# Point mutations in a minibinder against a Burkholderiales thiol peroxidase

The site on this thiol peroxidase, an atypical 2-Cys peroxiredoxin from Burkholderiales, posed a problem of mixed chemistry. It consisted mostly of loops, in which leucines, prolines and phenylalanines lay beside charged side chains and exposed backbone. A binder had to cover the nonpolar groups without depriving their polar neighbours of hydrogen bonds.

Target sequence: MTRLTLKGTPVYTEGHLPVVGHEAPKFTLTGKDLVDVGLEQFGMQRKLLNIVPSLEMPTCAASLRRFNDHARQTPGTVVLSISHDLPFATQSRIDAAQLDRVVALSLFRSPHFARAYGVDIVSGPLKGLTARAVLVLDGHNRVLHAQLVREITDEPDYALAAAALTRSC

Starting sequence of the 83-residue helical minibinder: GEAELDRTAASIINDFWFAIAPAHGGTLDDYFVFARDPRARRLARRWVRGVLGDDPDLREAERAFRELRRYIAEFAERRRRAR

A model of the two together, with the target as the first chain:
Amino acid sequence: MTRLTLKGTPVYTEGHLPVVGHEAPKFTLTGKDLVDVGLEQFGMQRKLLNIVPSLEMPTCAASLRRFNDHARQTPGTVVLSISHDLPFATQSRIDAAQLDRVVALSLFRSPHFARAYGVDIVSGPLKGLTARAVLVLDGHNRVLHAQLVREITDEPDYALAAAALTRSC
Amino acid sequence: GEAELDRTAASIINDFWFAIAPAHGGTLDDYFVFARDPRARRLARRWVRGVLGDDPDLREAERAFRELRRYIAEFAERRRRAR
């Protein structure tokens, strides 16, 4: 188990994030119009996976805007918003904020994702939701950057994620 | 305000339903009935105040979560058996 905090109170997850340098676990999530979306659909783009417990949690919506802005400045990149929120709810937020580099992906019918990525919360008032995590994948879906946010209300490290999106290798 | 609290509570009902209910046979159709349920809304509002409010109370949030988790499971089971 991995120990995180929610406003200082212990929260535990099962498993571990995918390891930098390794291939990320494959997945099938649900996109807009309730279409199945596999990781392979994004081709050779670099992918930033923005995994959140809920888009209504503090700073989660702000993170989407920050990551969208980074992706706009970096050709060949896409941001994947991943949460249990239904795809149309996430898409409505994307449309309202004009986040043209963000793709809405929902876990709502994908029960294995959270364990495969080591983000399944197993204790406390957030049990059943995911932790906050940011991953950056290269075109071959190898992990360039992986961060599990230790205090769930904190923002991720935007500079490290942006560096992984823009790195020449 | 109260409108923001209601929107956040509705989102939390969505998130917890899909995290919990499928293991108990709950479906997308069942979710649309559950999302309007007054007890679900009251529990979600308590959770939101406890976690995200100006004066957070994580012990109350944990209590609200345990009640909501139980209610989701029970609601999903009743819907499944009625089919």

No design was made or assayed, and all structures and binding effects were computed. Each trial introduced one mutation into the working design, the best sequence up to that point, and only improvements were carried forward.

## Trial 1: W47I

As a variant of the working design, W47I was predicted to be a far weaker binder. Trp47, in binder helix 3, had rested against target Pro125 and Leu126 and hydrogen-bonded to the Pro125 backbone. With isoleucine, which lacks both the broad ring and its NH donor, no reliable binding arrangement emerged.

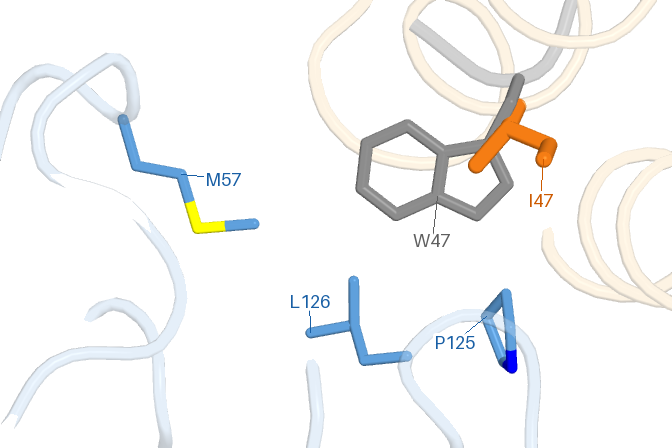
W47I near target Met57, Pro125 and Leu126, with the old side chain gray, the new one orange and target residues blue. Throughout, dashed lines are the polar contacts of just the one model drawn; a bond that most other predictions lack is treated as absent in the text.

## Trial 2: D15T

With D15T, the complex was expected to form about as readily. Asp15, in binder helix 1, had hydrogen-bonded to target Ser54 and the Asp85 backbone, close to Asp85's negative charge. Neutral threonine bonded to both residues, but binder Phe16 and Ala19 lost some packing. Gains and losses may have cancelled, and Asp15 was retained.

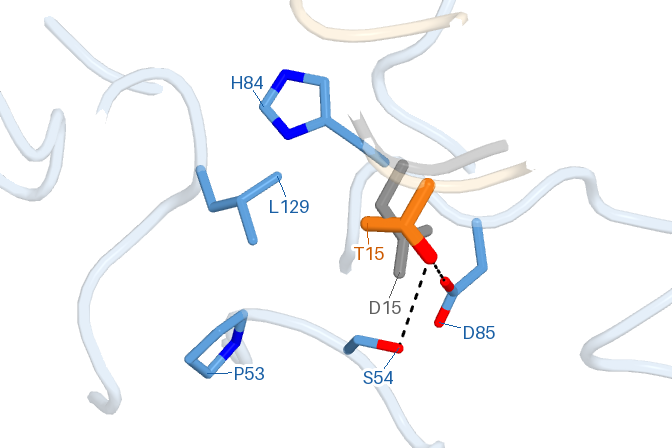
D15T among target Ser54, His84, Asp85 and Leu129.

## Trial 3: I12V

The next mutation, I12V, severely impaired predicted binding. Ile12, in binder helix 1, had only grazed target Ser54, yet the valine variant could not be placed with confidence. The contacts did not explain this, although the missing carbon may have mattered to the binder's own packing.

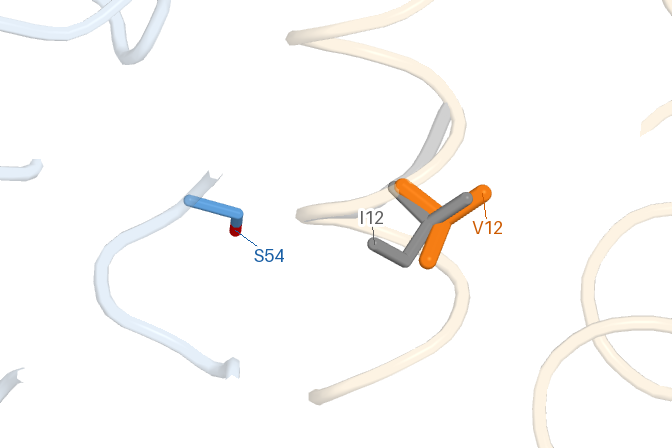
I12V overlaid on the working design's pose, near target Ser54.

## Trial 4: F16M

Versus the working design, F16M was modelled to bind far worse. Phe16, in binder helix 1, had lain against target Leu126 and Leu129. Methionine gave no dependable complex, suggesting that a flexible hydrophobic chain could not replace the rigid ring.

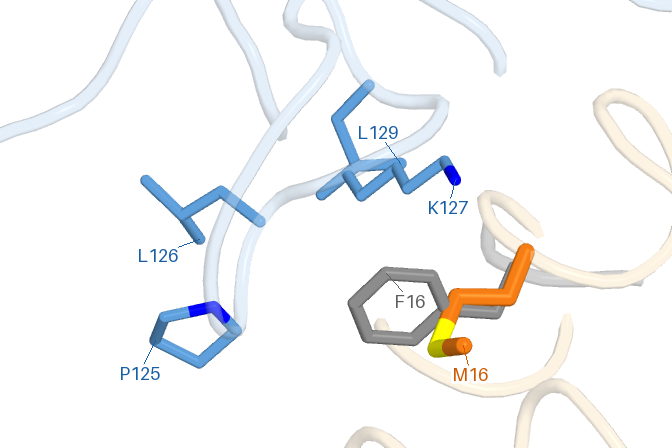
F16M overlaid on the working design's pose, near target Leu126 and Leu129.

## Trial 5: L52D

L52D yielded a much weaker predicted binder. Leu52, in binder helix 3, had covered target Met57 and Pro58, whereas the variant's position on the target was uncertain. Aspartate probably paid a penalty for shedding water beside these nonpolar residues.

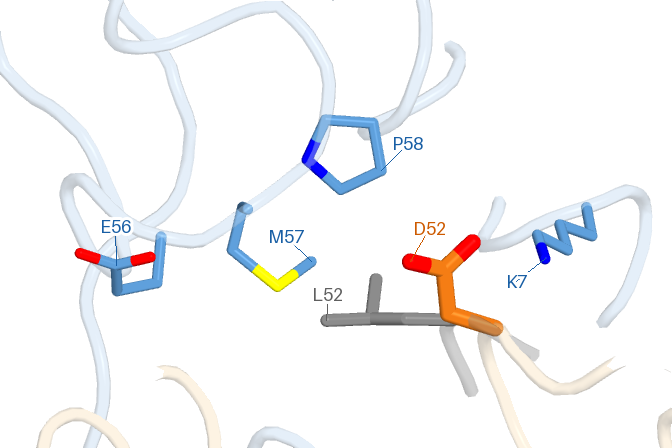
L52D overlaid on the working design's pose, near target Glu56, Met57 and Pro58.

## Trial 6: L52I

When the binder carried L52I, the complex was predicted to form about as readily. Isoleucine preserved the contacts with target Met57 and Pro58, suggesting that hydrophobicity mattered more here than branching. Leu52 stayed in the working design.

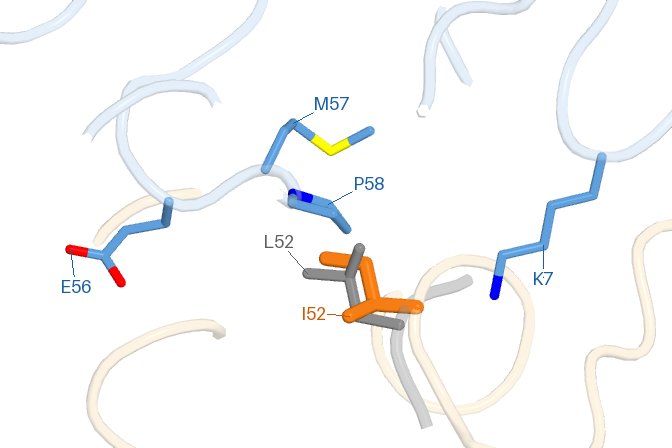
L52I beside target Met57 and Pro58.

## Trial 7: W47L

W47L greatly reduced computed binding. No credible complex replaced the one in which binder Trp47 met target Pro125 and Leu126. Leucine thus fared like isoleucine, implying that aliphatic bulk was insufficient in either shape.

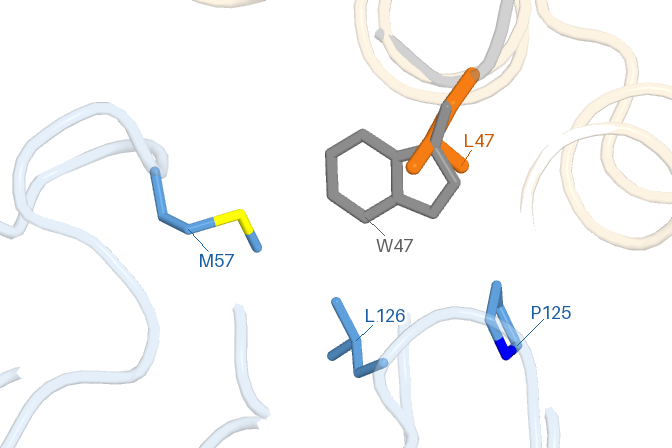
W47L overlaid on the working design's pose, near target Met57, Pro125 and Leu126.

## Trial 8: N14F

Relative to the working design, N14F was predicted to bind much worse. Asn14, in binder helix 1, had touched target Asp85 and hydrogen-bonded to the Leu86 backbone. The variant had no well-defined placement, perhaps because phenylalanine removed that bond and crowded the loop.

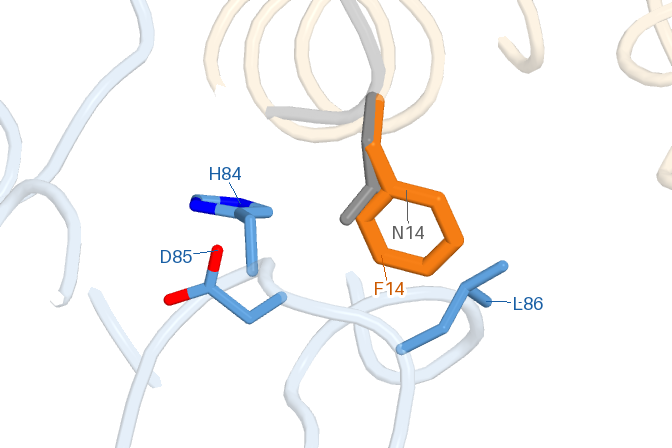
N14F overlaid on the working design's pose, near target His84, Asp85 and Leu86.

## Trial 9: W47M

The W47M variant was computed to be a far weaker binder and lacked a trustworthy bound structure. Methionine can adapt its shape but cannot donate tryptophan's hydrogen bond to target Pro125. Every replacement removed both ring and donor, so their contributions could not be separated.

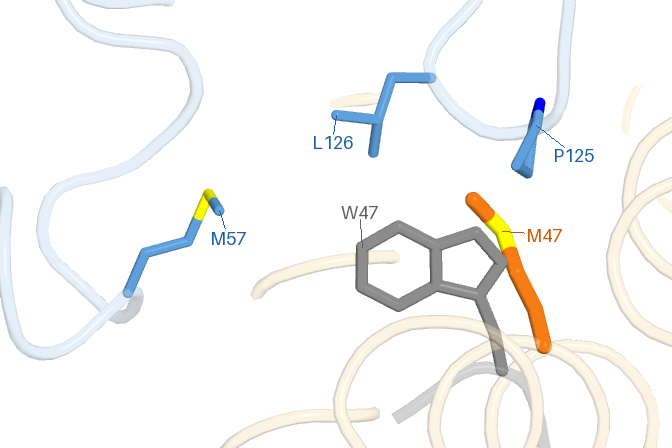
W47M beside target Met57, Pro125 and Leu126.

## Trial 10: F65S

With F65S, the complex was expected to form far more readily. Phe65, in binder helix 4, had leaned on target Gly124, Pro125 and Lys127. Serine still touched Pro125 and added a hydrogen bond to its backbone, while binder Glu62 and Arg69 gained contacts with target Pro125 and Lys127, respectively.

Elsewhere, binder Ser11 switched its hydrogen bond from target Asp85 to Glu56, and binder Phe16 and Val51 lost their respective contacts with target Leu126 and Leu6. The small polar side chain probably let the helix settle against the loop while satisfying its backbone. F65S entered the working design.

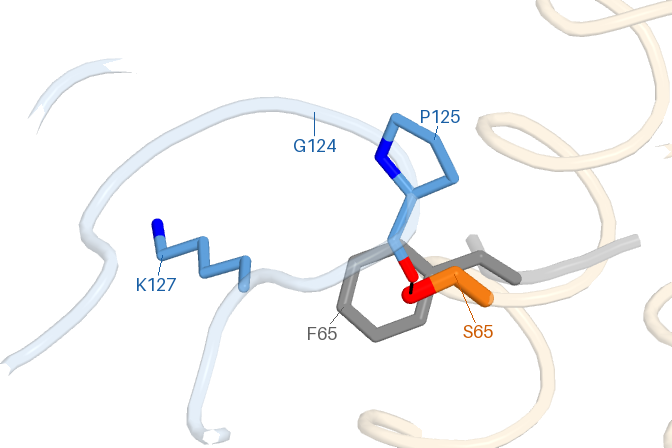
F65S beside target Gly124, Pro125 and Lys127.

## Trial 11: D15R

In this new background, D15R sharply weakened predicted binding. Binder Asp15 had hydrogen-bonded to target Ser54 and the Asp85 backbone, and arginine left no convincing complex. Although its charge complemented Asp85, it was probably too long for a space that accepted aspartate and threonine.

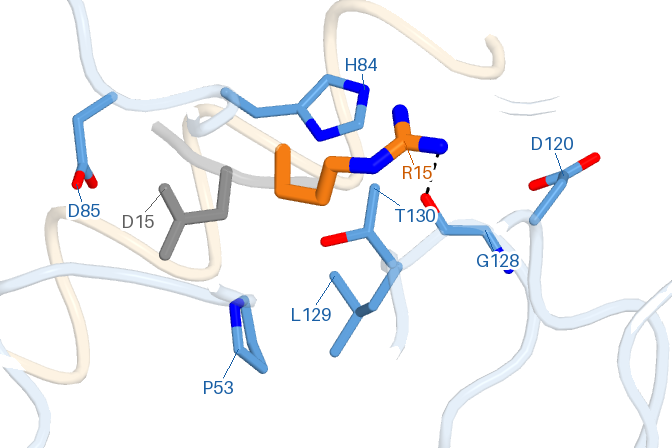
D15R among target Pro53, His84, Asp85, Asp120 and Leu129.

## Trial 12: F18S

Compared with the working design, F18S was modelled to bind better. Phe18, in binder helix 1, had contacted target Leu86 and Phe108. Serine gave up Leu86, kept Phe108, and settled against target His84 with a hydrogen bond to its backbone. Binder Asp15 and Leu28 gained packing against target Asp85 and Leu34, respectively, although binder Ala19 lost target Gly128. The new bond and adjusted fit apparently outweighed the lost ring, and F18S was carried forward alongside F65S.

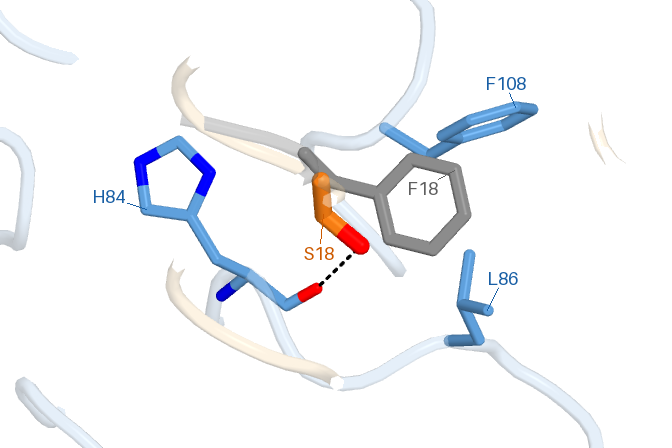
F18S beside target His84, Leu86 and Phe108.

## Trial 13: E62N

E62N gave a binder predicted to be about equally effective, and it was not kept. In binder helix 4, asparagine touched target Gly124 and Pro125 as glutamate had, suggesting that the negative charge was dispensable.

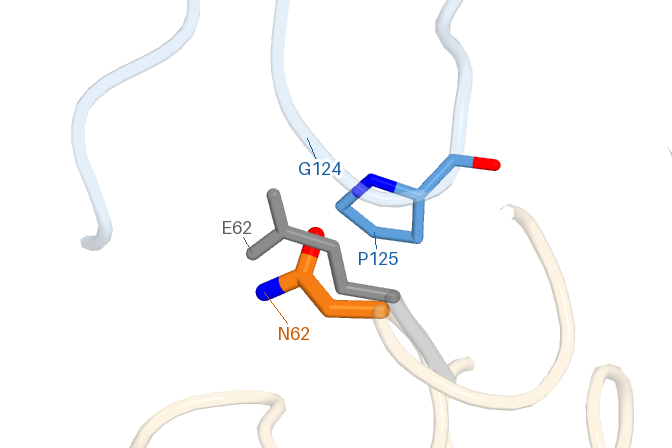
E62N beside target Gly124 and Pro125.

## Trial 14: T8K

After T8K, the complex was computed to form about as readily. Thr8, in binder helix 1, had hydrogen-bonded to target Glu56, which lysine scarcely reached, and binder Asp15 lost its packing against target Asp85. Attraction between lysine and glutamate may have compensated. Thr8 was retained.

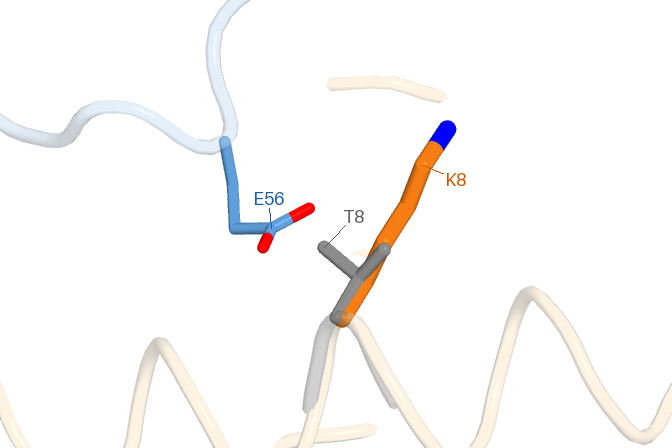
T8K beside target Glu56.

## Trial 15: E62D

E62D left predicted binding essentially unchanged and was not adopted. The shorter acid maintained the contacts with target Gly124 and Pro125. As with asparagine, glutamate's full reach appeared unnecessary.

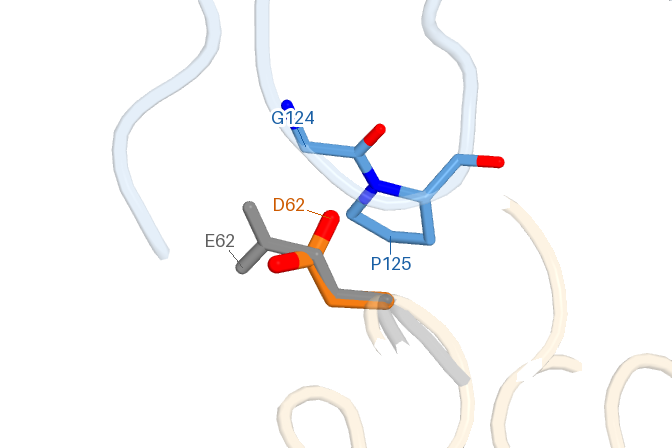
E62D beside target Gly124 and Pro125.

## Trial 16: G1S

Versus the working design, G1S was expected to bind about equally well. Neither residue at the binder's N-terminus made lasting contact with the target, consistent with that result, and glycine remained.

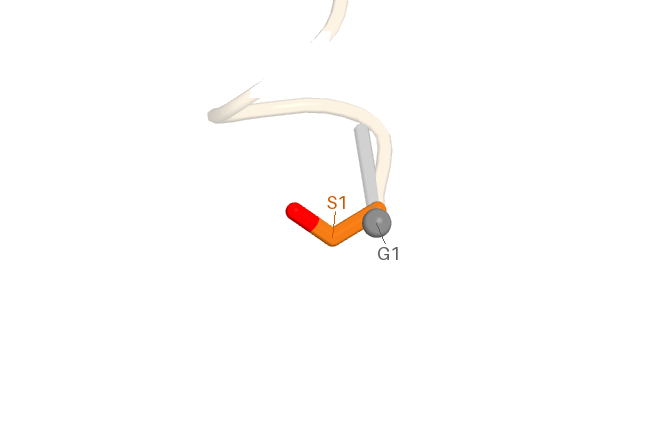
G1S, with no target residue close enough to be drawn.

## Trial 17: F16I

F16I produced a weaker predicted binder and was discarded. Binder Phe16 had rested on target Leu129, which isoleucine only brushed, and a new contact between binder Val51 and target Pro125 did not make up the difference. Together with the methionine result, this suggested a need for the ring's size and shape.

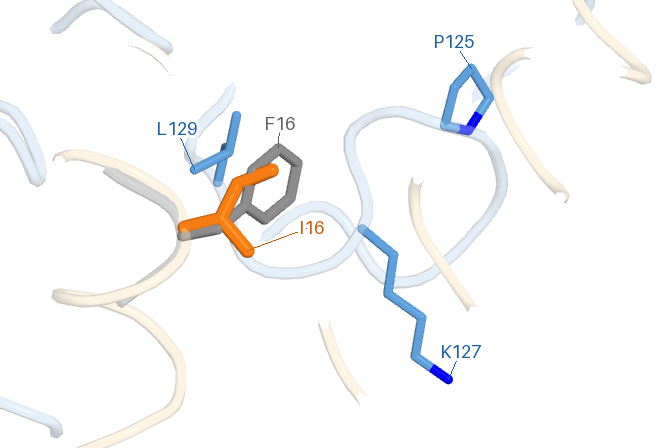
F16I near target Pro125, Lys127 and Leu129.

## Trial 18: R7M

With R7M, the complex was predicted to form about as readily. Neither arginine nor methionine steadily engaged the target from this position in binder helix 1, which probably explained the tolerance. Arg7 was retained.

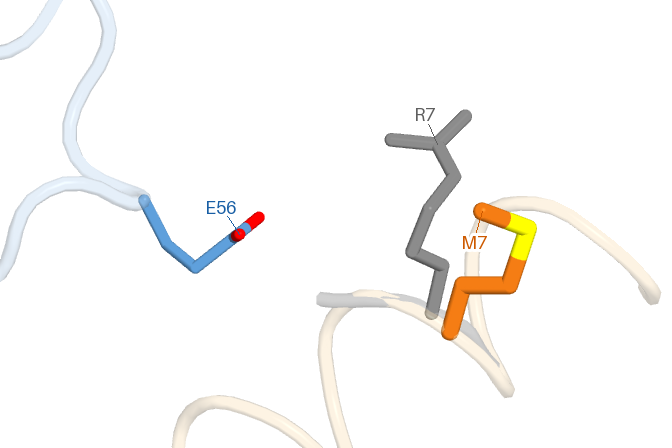
R7M near target Glu56.

## The F18S/F65S design and the target's preferences

The best design combined F18S and F65S and was predicted to bind far better than the starting sequence.

Final sequence: GEAELDRTAASIINDFWSAIAPAHGGTLDDYFVFARDPRARRLARRWVRGVLGDDPDLREAERASRELRRYIAEFAERRRRAR

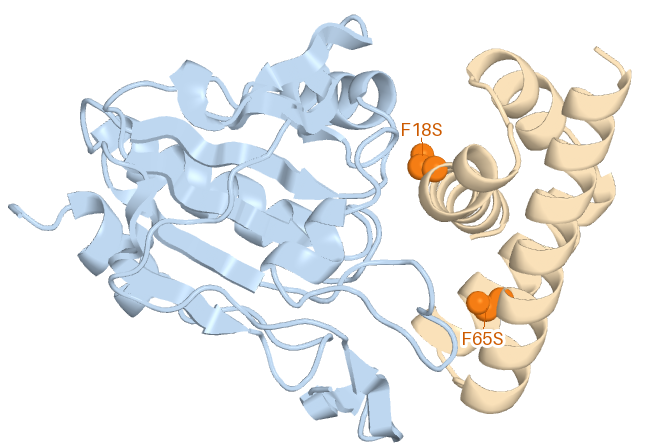
The final complex, with the target pale blue, the binder pale orange and the F18S and F65S side chains as orange spheres.

The predictions favored an interface carried by binder Trp47, which hydrogen-bonded to the target's Pro125 backbone and covered Leu126, and by binder Phe16 against target Leu129. They also favored compact polar side chains facing exposed backbone: binder Ser65 at target Pro125, Ser18 at target His84 and Asn14 at target Leu86. Binder position 15 suited aspartate or threonine. In the starting background, position 52 accepted leucine or isoleucine and position 12 preferred isoleucine to valine, although neither made steady target contact in the final complex. Binder positions 1, 7, 8 and 62 tolerated the mutations tried.

The predictions argued against nonaromatic replacements at binder positions 16 and 47, bulky side chains at 14 and 15, and an acid at 52. Aromatic bulk was favored only in particular places, and at positions 18 and 65 a serine bonded to the target's backbone was preferred to phenylalanine.